Substitutions in a minibinder against a Bacteroidota sigma-70 subunit

The starting design was a 65-residue minibinder that laid two helices, joined by a loop, across a helical surface of RNA polymerase subunit sigma-70 from Bacteroidota. All structures and effects on binding described here were computed, not measured.

Target sequence: MSIALAYTVPGQTNELQELIYGCMRNQRSAQEKLYHLFYPRMMGVVKRYIDHAEQAEEVLNNGFLRAFQKIDQYTFQGSFEGWLRKIVFHAVSDYVKQNARYNEKIMLVEKDQYIEKDHADRLYYAQLLEMVQSLPGATRSVFNMYVMEGYSHREIGKMLGISEGTSKWHLSEGRRILKDKIEKLQLHLKK

Starting design: HRRRHRGGTAEDIEEERRERVLRRHLERMLADARELLATDELGGLTAEEMRFVIEILESVLERMQ

Predicted structure:
């Protein structure tokens, strides 16, 4: 639900809003503070698509640069984190589109990477995260965009150059693959 | 691979049973994940990682509706 002028933006403090205004005035100290405040969450977004740490850092920094250049376009309708996340993801999307081999190369690490889990709890949850990473290229992107980032199928279609229907198909396929992988994981665990 | 007129009723019943078992398992995992996040007992995962686990589970459960 978008926040109208009659309502405050949920989860945003006066301190955050002052940082945003400082960034709109191109104040370097505000930019640094806002970067550090959101770095862990935004890096989490980037690393779902880009495994190499140096490439992930470069793409994230490009995303923040774009955000600072476009900060006057944030209208305080919706959370700033949500707005920032979309900007950062566009930088990721550009990288993924231009690096056609990226999706193919990051899959060279196969099932063998599921090693060395001593705790059943961590095995469950850590393996779920890895299962999303192992989804086929476009399906992984659509799944992350829809499920993790909250984009509509229309937005995904525009960003990836596919139809809205193709985006829906990728989501359904991603869910099917994950369901099958989770079922096999369940069979590996005792009872 | 033999694609034949099968006893679809027997295979359908067994598939439905497996689906119900899997759904219950996923529902338990989701409830546990939510509680672990709420109590900050993350066992080596970050809170952000646990939130993504929850969203993965929710998405798969939605498909099983």
């Amino acid at each position: 639900m978008s926040i109208a002028l009659a309502y405050t933006v949920p989860g945003q403090t006066n301190e955050l809003q002052e940082l945003i205004y400082g960034c709109m005035r191109n104040q370097r100290s505000a930019q640094e503070k806002l970067y550090h405040l959101f770095y862990p969450r935004m890096m989490g977004v980037v690393k779902r698509y880009i495994d190499h740490a140096e490439q992930a850092e470069e793409v994230l920094n490009n995303g923040f640069l774009r955000a600072f250049q476009k900060i006057d376009q944030y209208t305080f309708q919706g959370s700033f984190e949500g707005w920032l996340r979309k900007i950062v993801f566009h930088a990721v999307s550009d990288y993924v589109k231009q690096n056609a081999r990226y999706n193919e190369k990051i899959m060279l690490v196969e099932k063998d990477q599921y090693i060395e889990k001593d705790h059943a709890d961590r095995l469950y949850y850590a393996q779920l995260l890895e299962m999303v990473q192992s989804l086929p290229g476009a399906t992984r992107s659509v799944f992350n965009m829809y499920v993790m980032e909250g984009y509509s199928h229309r937005e995904i279609g525009k960003m990836l150059g596919i139809s809205e229907g193709t985006s829906k198909w990728h989501l359904s396929e991603g869910r099917r693959i994950l369901k099958d992988k989770i079922e096999k994981l369940q069979l590996h665990l005792k009872k | 691979h033999r694609r034949r007129h099968r006893g679809g009723t027997a295979e359908d019943i067994e598939e439905e049973r497996r689906e119900r078992v899997l759904r219950r398992h996923l529902e338990r995992m989701l409830a546990d994940a939510r509680e672990l996040l709420a109590t900050d007992e993350l066992g080596g995962l970050t809170a952000e990682e646990m939130r993504f686990v929850i969203e993965i589970l929710e998405s798969v459960l939605e498909r099983m509706q």

The binder's first helix, loop and second helix closed around target Y125. The second helix continued over a nonpolar patch that included target L128, L129, V132 and M148, and ended beside the basic target residues R175 and K179.

1. E49->V, in the binder's second helix, was predicted to weaken binding greatly. The glutamate had rested against target L129, whereas the mutant could not be placed reliably on the target. Valine is shorter and less suited to a helix, which may have outweighed its nonpolar character.

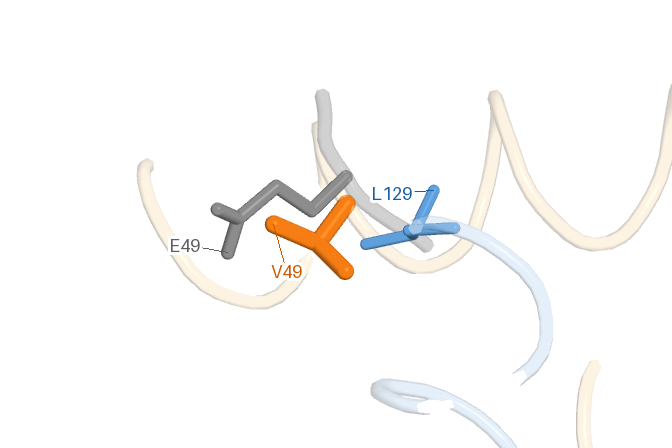
E49->V overlaid on the earlier pose, with the old side chain in gray, the new one in orange and target L129 in blue. In every panel, a dashed line is a polar contact in that particular model; the description keeps to bonds found in a majority of the models.

2. With V60->Y, near the end of the second helix, predicted binding weakened sharply. Valine had nestled among target L178, K179 and I182, and no dependable arrangement emerged with tyrosine. The large, rigid ring probably did not fit that space.

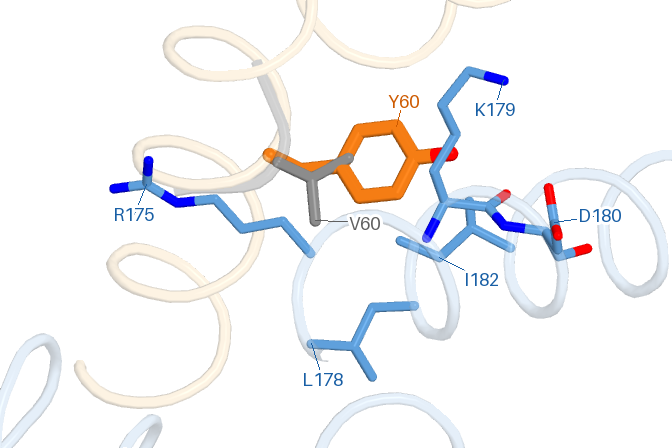
V60->Y superimposed on the earlier pose beside target L178, K179 and I182.

3. The loop substitution L45->V was predicted to weaken binding. Leucine had touched target Y125, but valine made no lasting contact, and binder I56 shifted from target L129 to F143. The shorter side chain apparently could not reach the tyrosine from the loop.

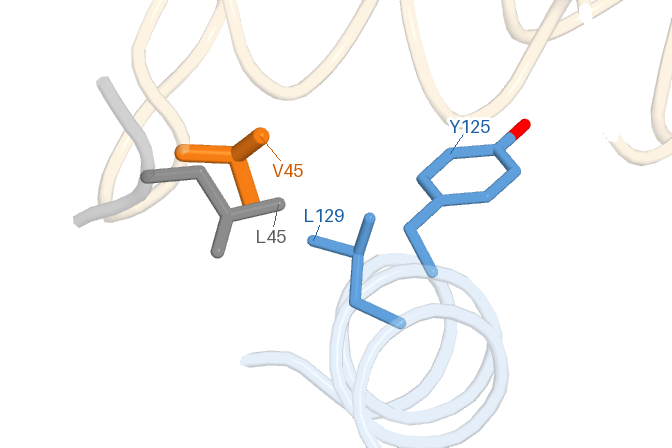
L45->V with target Y125 and L129.

4. For F52->H, in the second helix, the prediction was much weaker binding. Phenylalanine had lain against target R48 and M148, while the mutant's position on the target was uncertain. A smaller, more polar ring may have cost packing that this version of the binder needed, though no reliable contacts were available to confirm it.

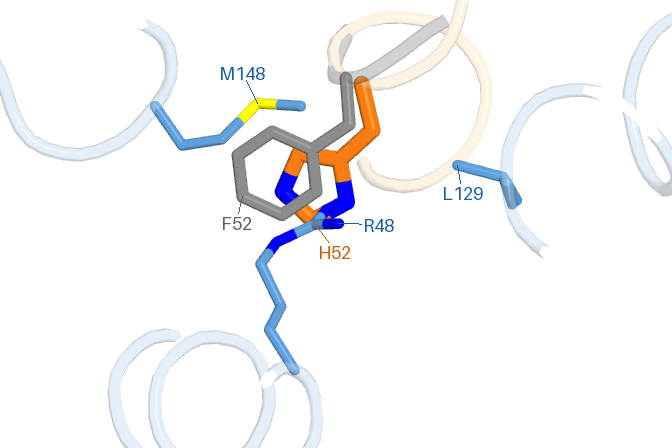
F52->H overlaid on the earlier pose near target R48, L129 and M148.

5. R63->D, at the end of the second helix, was predicted to strengthen binding, and this mutant became the best design so far. Arginine had hydrogen-bonded to target S172 and leaned on R175 and R176. Aspartate kept only the contact with target R175. Elsewhere, binder L45 gained target A126, and binder I56 exchanged target L129 for F143. The likely benefit was electrostatic, since a negative charge replaced a positive one beside a basic stretch of the target.

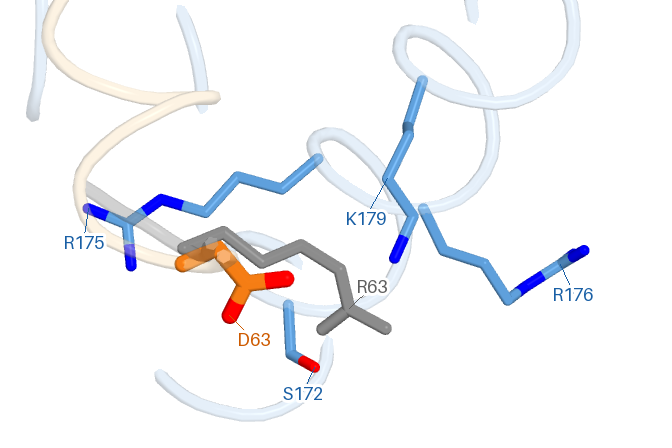
R63->D with target S172, R175, R176 and K179.

6. Added to the D63 design, A33->I in the first helix weakened predicted binding. Isoleucine still touched target Y125 but lost the backbone hydrogen bond that alanine had made to it. Binder M50 also left that tyrosine, and binder V60 left target L178. A small side chain here probably let the helix approach the ring closely.

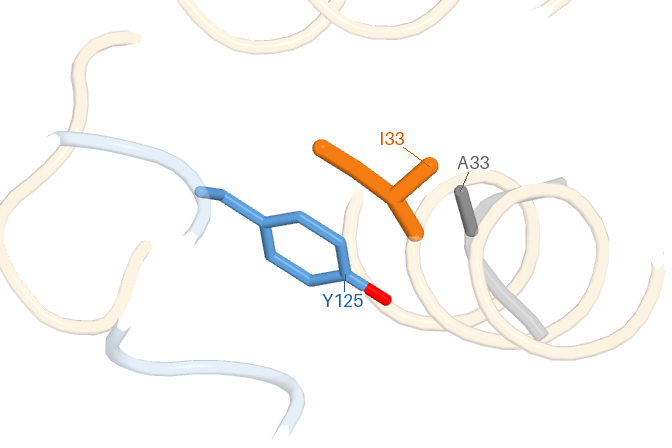
A33->I beside target Y125.

7. F52->M left predicted binding about the same and was not kept. Methionine preserved the contacts with target R48 and M148 and added L129, while binder L22 gained target I182. A flexible nonpolar chain could apparently stand in for the ring, but the extra contacts brought no clear advantage.

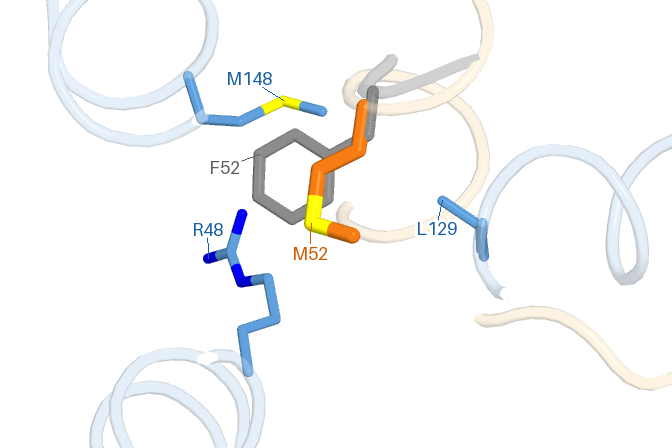
F52->M with target R48, L129 and M148.

8. A large weakening of binding was predicted for V53->M, in the second helix. Valine had sat against target Y125 and L129, whereas methionine met Y125 and L128. Target Y125 also lost its hydrogen bond with the backbone of binder A33 and its contact with binder M50. The same losses had followed A33->I, suggesting that bulk at either position disturbed the fit around the tyrosine.

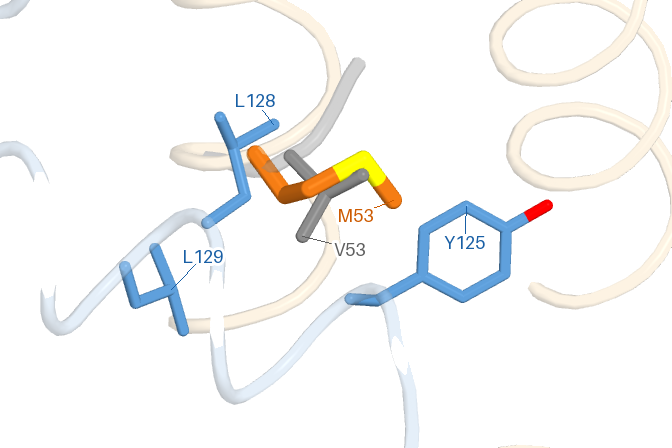
V53->M with target Y125, L128 and L129.

9. V60->L was predicted to strengthen binding and joined D63 in the best design so far. Leucine retained valine's contacts with target L178 and K179 and also reached R175, although a salt bridge between binder E48 and target R48 disappeared. Arginine and lysine have long hydrocarbon stems, and leucine plausibly filled the space against them better than valine, without the bulk of tyrosine.

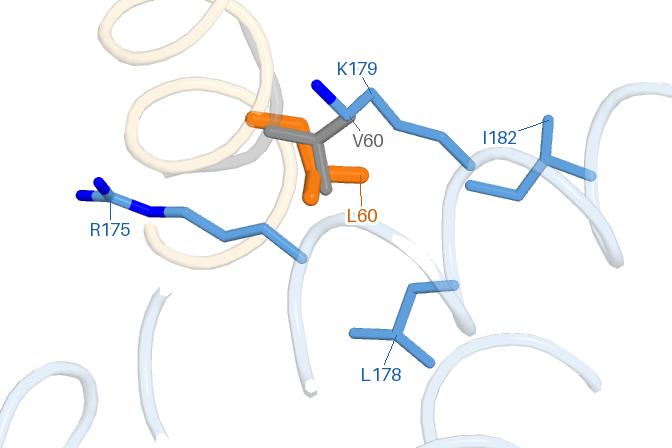
V60->L among target R175, L178, K179 and I182.

10. In the loop, D40->G made little difference to predicted binding and was set aside. Neither residue held a persistent contact with the target, so removing the side chain presumably cost the interface little.

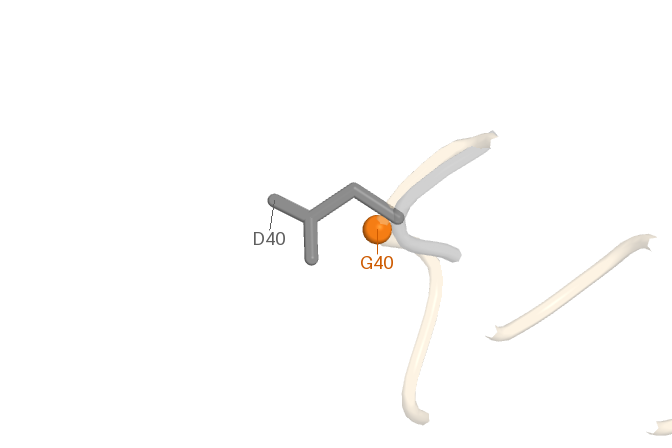
D40->G, with no target residue near enough to be drawn.

11. Predicted binding was essentially unchanged by F52->W, and phenylalanine stayed. In the best design so far it touched target M148, while tryptophan touched both R48 and M148. The site seemed to have room for a larger ring without rewarding it.

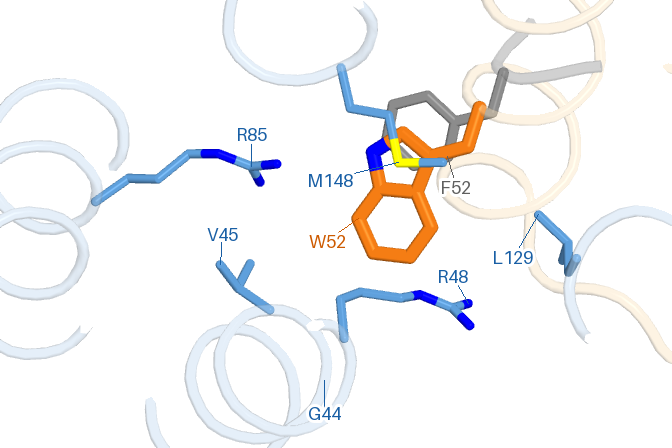
F52->W with nearby target residues including R48, L129 and M148.

12. E55->K, in the second helix, strengthened predicted binding and was carried forward with L60 and D63. Glutamate had only grazed target V147 and M148, but lysine formed a hydrogen bond to the backbone of target M148. Its amino group can donate to a backbone carbonyl, as a charged glutamate cannot, which may explain the gain.

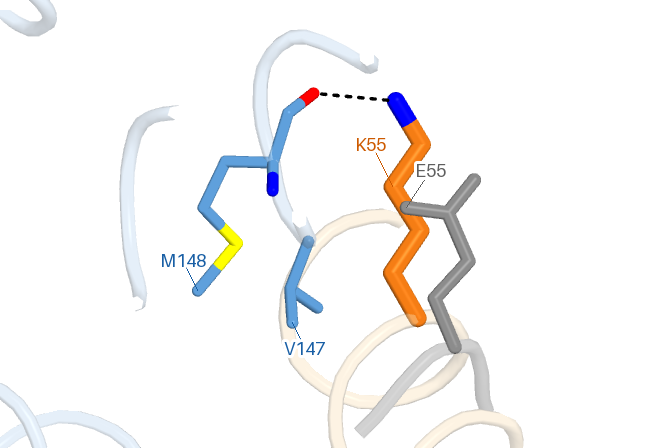
E55->K beside target V147 and M148.

13. F52->Q was predicted to leave binding much as it was, and was not adopted. Phenylalanine now contacted target R48 and M148, and glutamine kept only M148. Polarity alone therefore could not explain the histidine result. The substitutions retained since then may have made position 52 less critical, or glutamine's flexibility may have helped.

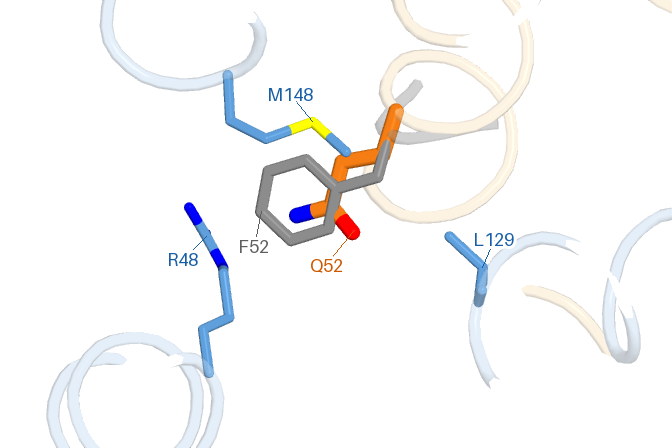
F52->Q with target R48, L129 and M148.

14. L36->A, in the first helix, had little effect on predicted binding, so leucine remained. Alanine gave up leucine's contact with target Y125. That tyrosine also lost its packing with binder M29 and its hydrogen bonds to the backbones of binder M29 and A33. In exchange, binder E49 and F52 met the ring, and binder D32 hydrogen-bonded to target Y124. This rearrangement may have offset the losses.

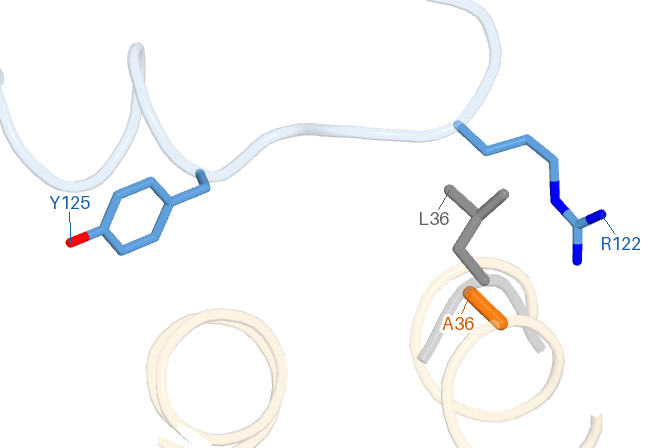
L36->A near target R122 and Y125.

15. H25->L, also in the first helix, was predicted neither to strengthen nor to weaken binding appreciably, and was dropped. Both side chains lay against target Q186, suggesting that this contact did not depend on histidine's polar ring.

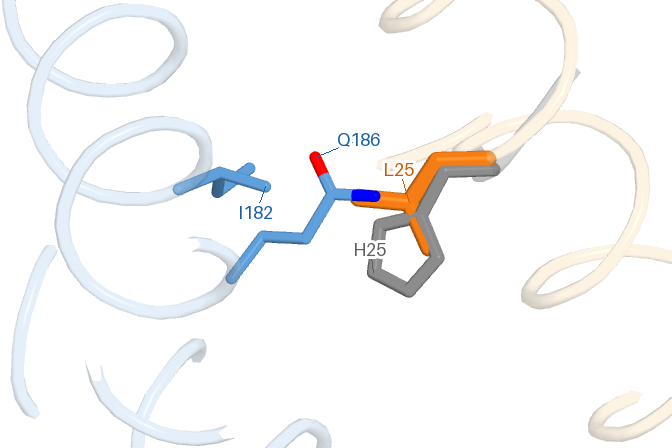
H25->L with target I182 and Q186.

16. After E48->D, in the binder's second helix, predicted binding stayed about level, and glutamate was retained. Neither residue engaged the target consistently in this background, and the substitution preserved the negative charge.

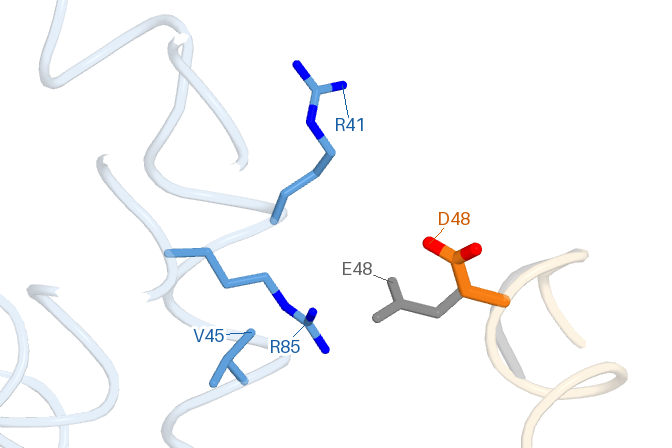
Binder E48->D near target R41, V45 and R85.

17. S59->W, in the second helix, was predicted to weaken binding. Serine had touched target V147 and hydrogen-bonded to R175 through both side chain and backbone. Tryptophan added packing against target F143, L171 and R175 but kept only the backbone hydrogen bond. Binder F52 gained target L129 and F143, while binder I56 lost target M148 and binder L60 lost target L178. The added surface apparently did not repay the missing hydroxyl and the disturbed neighbors.

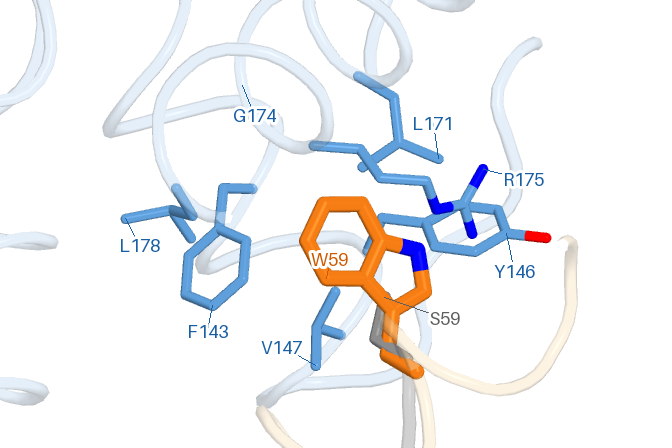
S59->W with target F143, V147, L171, R175 and L178.

18. L60->D weakened predicted binding severely. Leucine had fitted against target R175, L178 and K179, but the aspartate mutant yielded no trustworthy complex. Despite the positive charges nearby, position 60 probably faced mostly hydrocarbon, where burying a short acid would be costly. The chemistry favored at binder position 63 did not transfer one helical turn away.

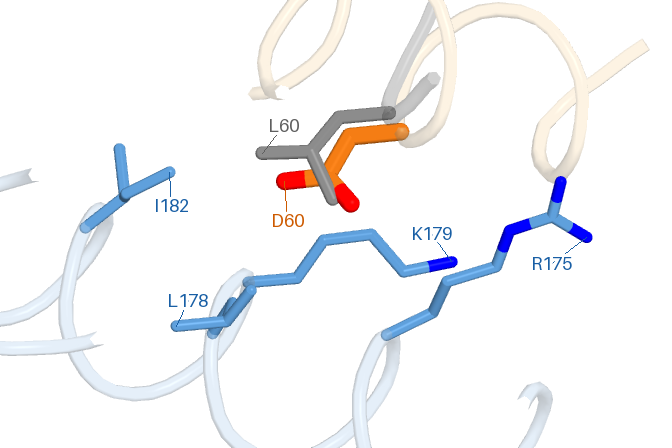
L60->D overlaid on the earlier pose among target R175, L178, K179 and I182.

The best design overall combined E55->K, V60->L and R63->D. It was predicted to bind far more strongly than the starting design, and its interface was modelled with confidence. In this complex, binder D63 formed salt bridges with target R175 and K179, consistent with an electrostatic benefit.

Final design: HRRRHRGGTAEDIEEERRERVLRRHLERMLADARELLATDELGGLTAEEMRFVIKILESLLEDMQ

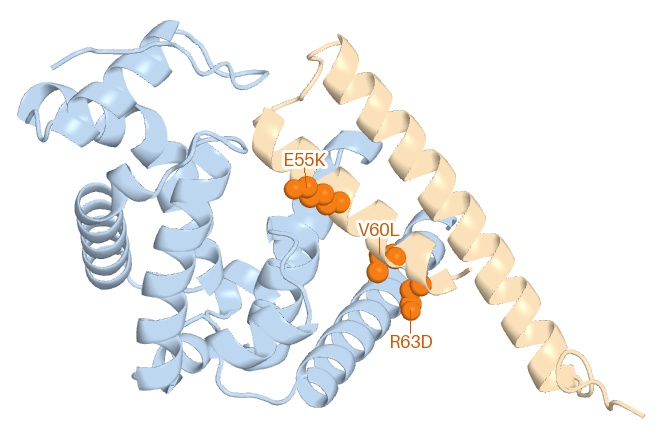
The whole final complex, with the target in pale blue, the binder in pale orange and the side chains from E55->K, V60->L and R63->D as orange spheres.

Against this target, the predictions favored a close, largely nonpolar enclosure of target Y125 by binder M29, A33, M50 and V53. Alanine suited binder position 33 and valine suited 53, with larger replacements disfavored at both. Leucine at 45 and glutamate at 49 were each preferred to valine. Binder I56 and L57 covered the adjoining nonpolar patch, though neither was varied.

Around target R175 and K179, the predictions favored a small hydrogen-bonding serine at binder position 59, a medium aliphatic side chain at 60 and an acid at 63. At binder position 55, they favored a lysine able to reach the backbone of target M148. Binder positions 25, 36, 40 and 48 tolerated the substitutions tried, and 52 accepted methionine, tryptophan or glutamine in the improved designs, although histidine was strongly disfavored in the starting one. The main things to avoid were crowding target Y125, placing a large ring at binder position 59 or 60, putting an acid at 60, and facing the target's basic stretch with a positive charge at 63.